# Shaping a nanobody against a PEP-utilising enzyme mobile domain

The surface this nanobody covers combines helical segments, short stretches of strand and the loops beside them, with nonpolar and charged side chains lying close together. It belongs to a PEP-utilising enzyme mobile domain-containing protein from an Acidimicrobiia bacterium. Every structure and binding outcome here is a computed prediction, and none comes from an experiment.

Target sequence: MTRIGGQGAAPGLAEGEACVLVGEGIPDAVPDKAIVVVKVLHPYLAPLLLRAGGVVVETGGLLQHAVILAREFGIPAVVGVVDATQRIASGAIVRIDGDTGSVLVAGQ

Starting nanobody: QVQLVESGGGLVQAGGSLRLSCAASGSISGIRAMGWYRQAPGKERELVAAIVGESLPVYADSVKGRFTISRDNAKNTVYLQMNSLKPEDTAVYYCNFMRRYLEGGWPKRIDYWGKGTPVTVSS

In silico complex, binder last:
């Protein structure tokens, strides 16, 4: 169990399989209710949020595009999670708290 | 119980246009997205377009610039204007309304699906 911190950006609790996205493009498969983990949430990734259970973003700040999208899609989000894409492996079970900024990573 | 009724599908020649409509029967609280998915034979159902929240459109890359999604909030109706149709747009098009809400802090999701309306684009 690894505890990582960030800033709560969109309310709620989420738990799911991490889908870590580095580089460009949309992955072929995204697990239903996945926790999408990115450095920056580029607008072209917005369709993935229809399936996502939550979002973890390395870039901080509550006025960024990622926070706006997470709130519009109604999914929990934590931002400002330093090195999240390097610290979380795709497929790991992650629990996030969008109110407190808590990110918990199981079994890495 | 909520039912989604699709209309507007059919056969059209390549380059042509169709307009799909989908209306919900009954009242649905907490609708986060309204939109359209499609499924061609032998393929998985894929997103075509959705309106998230009140006015945020989301499109699959394959339809950007050709399809326009819109909604009428007063009638719980979503529309898909399909222009410049190509044979690869041939599929059954399904209307989807997605409800999302927090229950005890946990997100819950309910999807409502229409029965599908076939669209065939001939060359």

Residues are numbered sequentially, not by an antibody scheme. Each variant is compared with the parent sequence, meaning the best design so far, and substitutions carry forward only where stated.

## Y59->F

Y59, in the binder's CDR2, only grazes target P47. Removing its hydroxyl leaves the modelled interface about as good as before. Phenylalanine stays just as peripheral, which suggests that the hydroxyl contributes little.

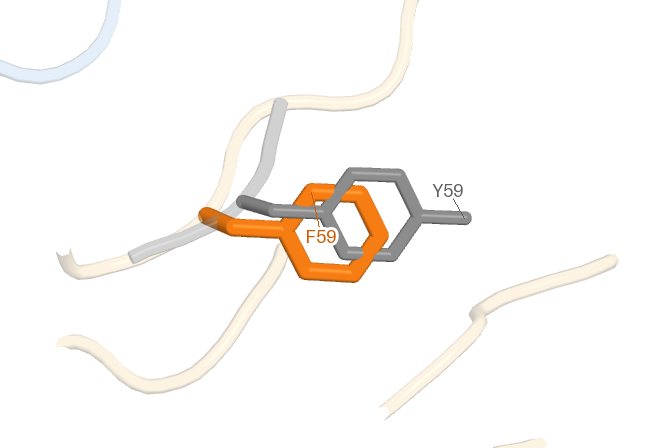
Y59->F, with the old side chain gray and the new one orange; target residues, blue in close-ups, are too distant to appear here. In every panel, a dashed line is a polar contact in that particular model; a bond that most other predictions lack is treated as absent in the text.

## R32->W

In CDR1, R32 rests against target F73 and G74. The tryptophan variant underperforms in silico. Its ring keeps F73 and reaches target L50 but leaves G74, while binder V52 loses target E72. The rigid bulk may shift the binder in a way that new contacts, including binder Y37 with target R51, do not repay.

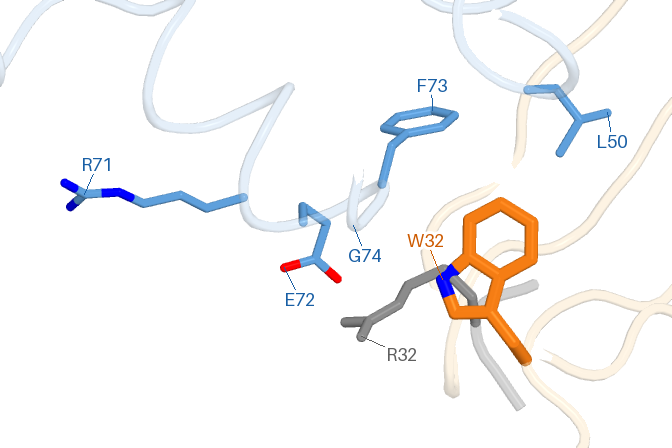
R32->W beside target L50, R71, E72, F73 and G74.

## A33->Y

The neighbouring CDR1 residue, A33, scarcely reaches target L50. Tyrosine here is expected to hurt. It packs against L50 and hydrogen-bonds to target R51, but binder R109 loses its bond to the L50 backbone and sits near the like-charged R51. New salt bridges also form, so the contacts give no clear explanation.

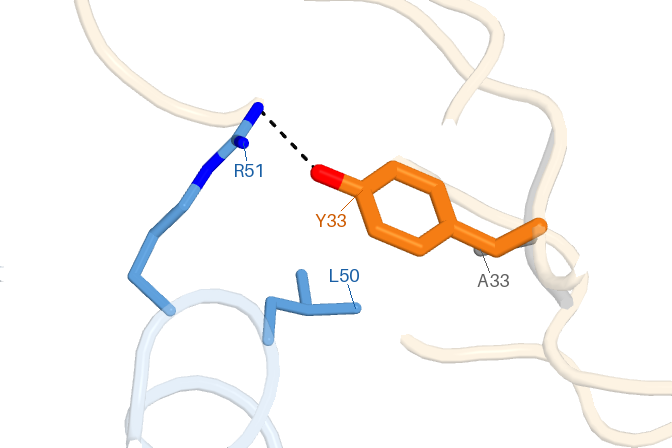
A33->Y with target L50 and R51.

## L56->M

L56 in CDR2 brushes target L69 and F73. With methionine, predicted binding is essentially unchanged. The flexible chain settles against target L69 and E72, but this extra contact seems to be worth little.

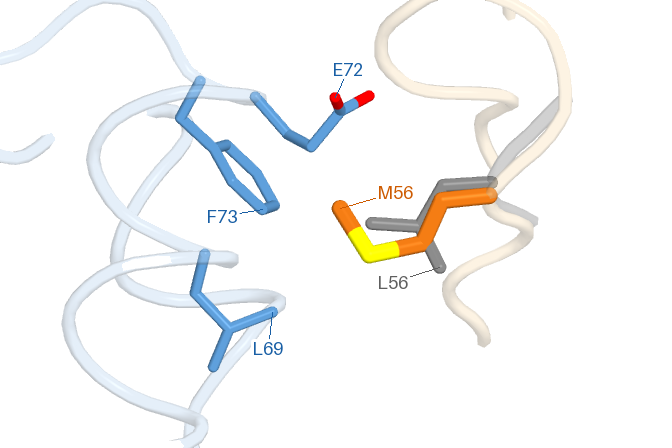
L56->M near target L69, E72 and F73.

## G105->Y and P107->L

Both substitutions lie in CDR3, where G105 makes a backbone-to-backbone hydrogen bond with target L13 and P107 leans on target P76. The modelled interface improves, and this variant becomes the parent sequence.

Y105 keeps the backbone bond and adds packing against L13. L107 contacts target G53, I75 and P76, and its backbone also bonds to L13, plausibly because leucine has the amide hydrogen that proline lacks. Binder R100 gains bonds to the backbone of target L49 and L50. Since the substitutions arrive together, neither can take the credit alone.

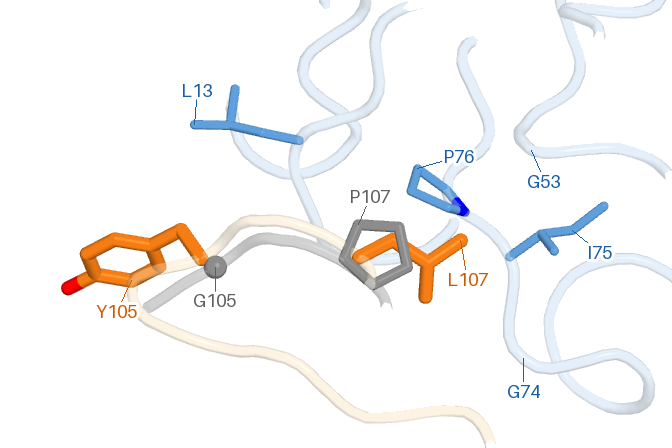
G105->Y and P107->L among target L13, G53, G74, I75 and P76.

## V52->K

V52 in CDR2 sits against target E72 and F73. Lysine makes the modelled interface deteriorate sharply. The binder can no longer be placed reliably, so there are no new contacts to interpret. A long, charged chain probably cannot fit where compact valine meets the aromatic ring, even with a glutamate nearby.

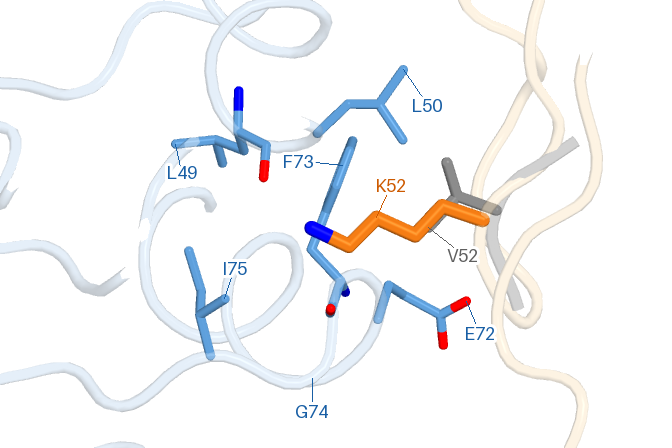
V52->K laid onto the parent sequence's pose, with target L49, L50, E72, F73, G74 and I75.

## W106->H

W106 in CDR3 spreads across target strand residues L13, A14, E15 and R95. The histidine variant underperforms by a wide margin in silico. Its smaller, more polar ring merely skims L13, and binder L107 loses its backbone bond to that residue. The broad indole likely both covers the strands and holds the loop in register.

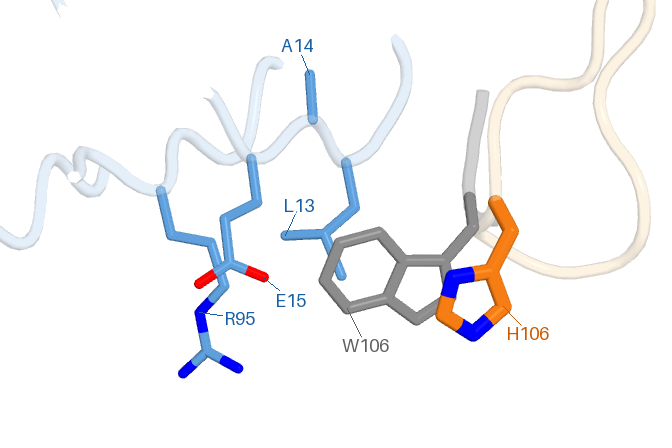
W106->H against target L13, A14, E15 and R95.

## Y105->V

Binder Y105 engages target L13 through both backbone and side chain. Changing it to valine is expected to hurt. Those interactions survive, but CDR3 loosens elsewhere: L102 leaves target G12, W106 leaves target E15 and L107 leaves target G53. Despite added contacts outside CDR3, the branched side chain may support the loop's shape less well.

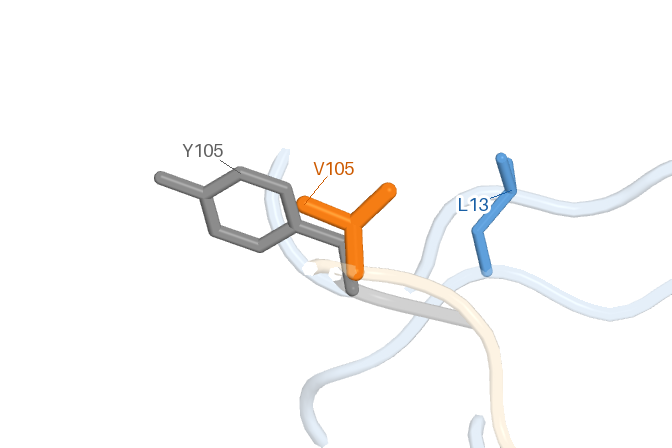
Y105->V next to target L13.

## V58->S

V58 in CDR2 lies against target P47. With serine, the modelled interface deteriorates badly. The new side chain hardly reaches target A46 and P47, and binder R109 moves its hydrogen bond from the backbone of target L50 to that of the like-charged R51. Losing nonpolar cover over this helix is the likely cost.

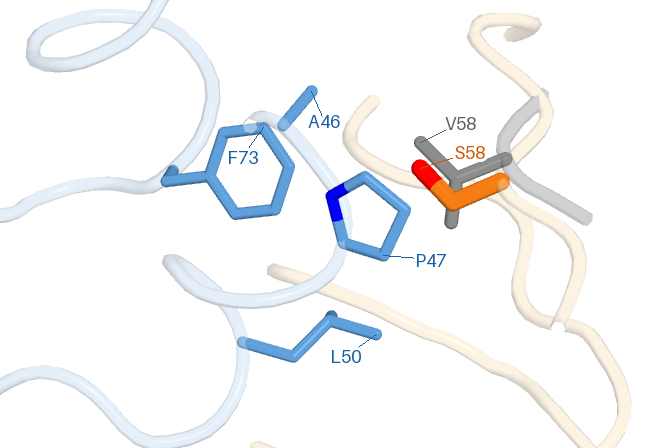
V58->S with target A46, P47, L50 and F73.

## Y105->W

This substitution enlarges the ring that binder Y105 lays on target L13. In silico, the variant underperforms the parent sequence. Tryptophan preserves the L13 interactions but, like valine, loses the contacts of binder L102 with target G12 and binder L107 with target G53. Tyrosine's particular shape seems to suit the loop better than either a smaller or a larger side chain.

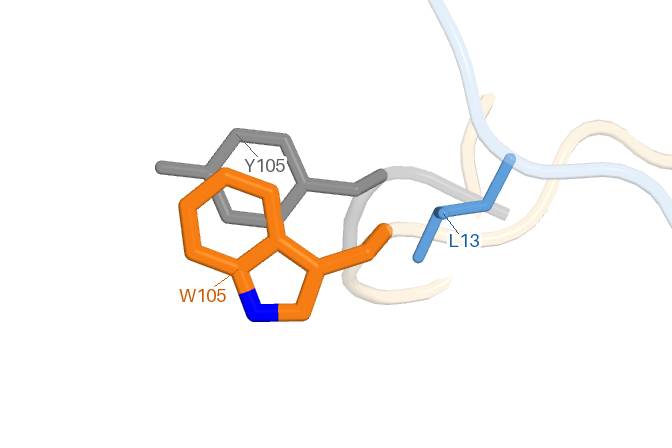
Y105->W next to target L13.

## L107->N

Binder L107 touches target G53, I75 and P76 and pairs with the backbone of target L13. Asparagine outperforms it in silico and enters the parent sequence.

N107 retains the L13 bond and the P76 contact, and trades the remaining packing for a hydrogen bond to the backbone of target G74. Binder R100 also settles against G74, although it gives up bonds to the target backbone. An amide probably complements this loop's exposed main chain better than a hydrocarbon does.

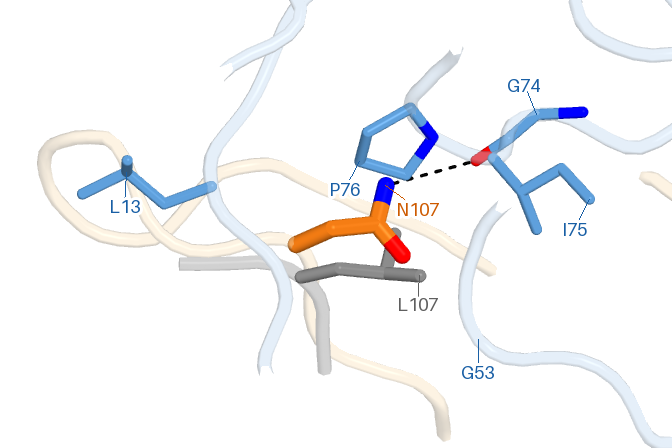
L107->N among target L13, G53, G74, I75 and P76.

## M98->L

M98, early in CDR3, makes only glancing contact with target L50 and F73. Leucine is expected to help, and the substitution is carried forward.

L98 itself hardly touches target L50 and R51, so the benefit is probably indirect. Binder R100 regains hydrogen bonds to the backbone of target L50 and F73, and binder R109 exchanges its L50 backbone bond for a salt bridge with target D32. Leucine may help position these arginines.

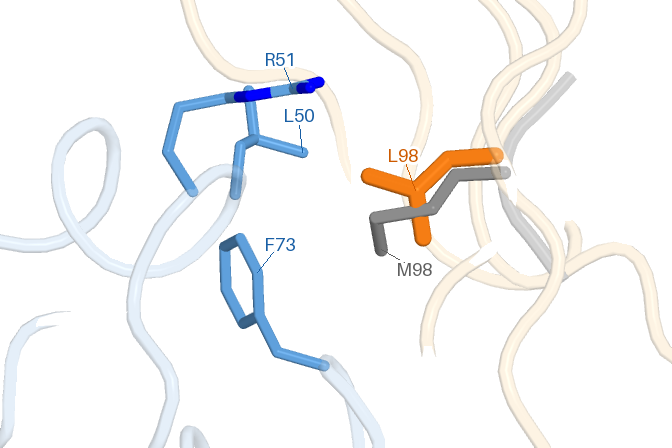
M98->L near target L50, R51 and F73.

## R32->Q

Binder R32 still rests on target F73 and G74. Glutamine performs about equally in silico, so arginine stays. Q32 keeps both contacts and adds a hydrogen bond to the backbone of target E72. Taken with the tryptophan variant, this suggests that a slender, flexible chain matters more here than charge.

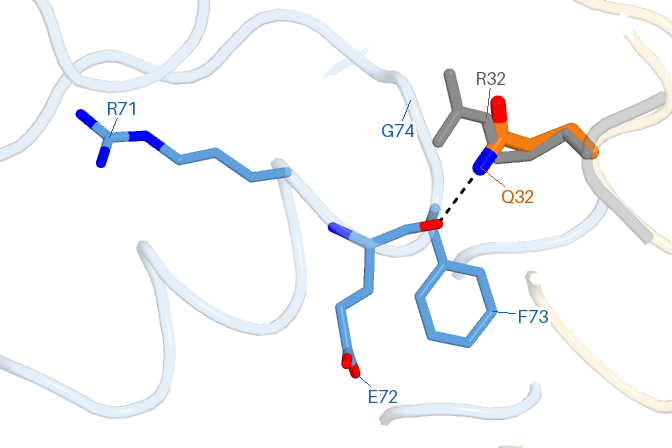
R32->Q beside target R71, E72, F73 and G74.

## N107->D

Binder N107 bonds to the backbone of target L13 and G74 and lies against target P76. The modelled interface deteriorates with aspartate. The L13 and P76 contacts remain, but the bond from this position to G74 disappears, as do those from binder R100 to target L50 and F73. Aspartate has nearly the same shape but no side-chain hydrogen to donate, which likely makes it a poor partner for a backbone carbonyl.

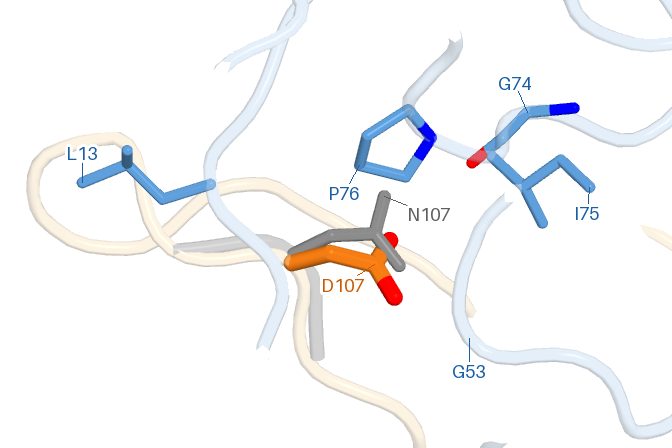
N107->D among target L13, G53, G74, I75 and P76.

## A50->L and L98->Y

Binder A50, in CDR2, packs against target L50, while binder L98 lightly touches target L50 and R51. Enlarging both is expected to hurt. The new leucine still meets target L50, and Y98 only grazes that residue and target F73. Binder R100 loses its bond to the target L50 backbone, and binder R109 returns there, abandoning target D32 and K33. Crowding may be responsible, but the blame cannot be assigned to either substitution.

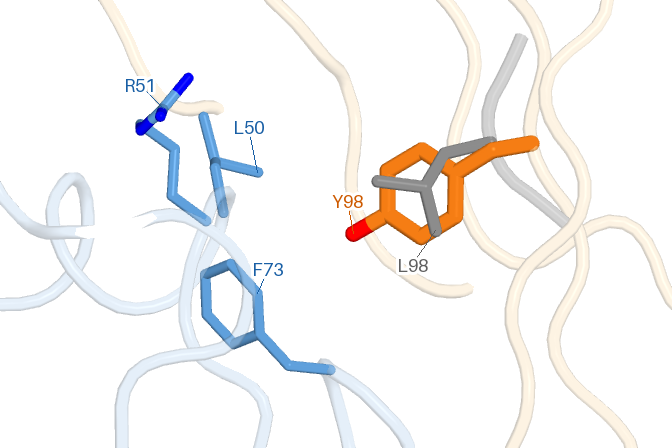
L98->Y near target L50, R51 and F73.

## L56->R

Binder L56 sits at the fringe of target L69, E72 and F73. Arginine makes no appreciable difference to predicted binding and is not adopted. It packs against these residues and forms a salt bridge with E72. As with methionine, closer contact brings no clear gain, perhaps because ordering a flexible chain offsets the benefit.

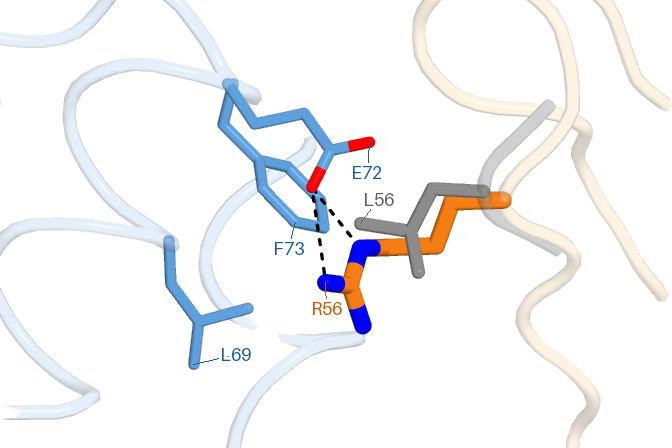
L56->R near target L69, E72 and F73.

## The resulting design

The best design is the variant produced by M98->L. It differs from the start by M98->L, G105->Y and P107->N, the last reached by way of leucine. It far outperforms the starting nanobody in silico, and its interface is predicted with confidence.

Final sequence: QVQLVESGGGLVQAGGSLRLSCAASGSISGIRAMGWYRQAPGKERELVAAIVGESLPVYADSVKGRFTISRDNAKNTVYLQMNSLKPEDTAVYYCNFLRRYLEGYWNKRIDYWGKGTPVTVSS

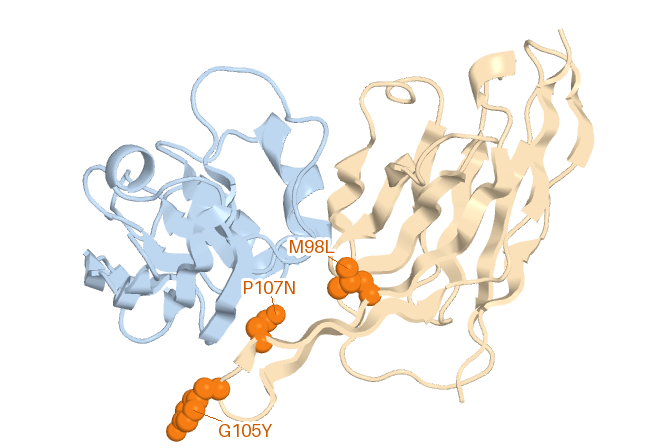
The whole final complex, with the target pale blue, the binder pale orange and side chains that differ from the start as orange spheres.

## What this target wants from a binder

The predictions favor a CDR3 that pairs its backbone with target L13 and covers the adjacent strands. Among the residues tried, that means tyrosine at binder position 105, tryptophan at 106 and hydrogen-donating asparagine at 107. Leucine is preferred at 98, in models where binder R100 bonds to the target backbone and binder R109 and D111 form salt bridges with target D32 and R51, respectively.

Over the helices, the predictions favor compact nonpolar side chains: binder V52 against target F73, and binder V58 against target P47. Binder position 32 accepts arginine or glutamine, and positions 56 and 59 tolerate the substitutions tried.

The changes expected to hurt most are lysine at binder position 52, serine at 58 and the smaller histidine ring at 106. The models also disfavor large aromatics at 32 and 33, valine or tryptophan at 105, aspartate at 107, and added bulk at 50 and 98 together.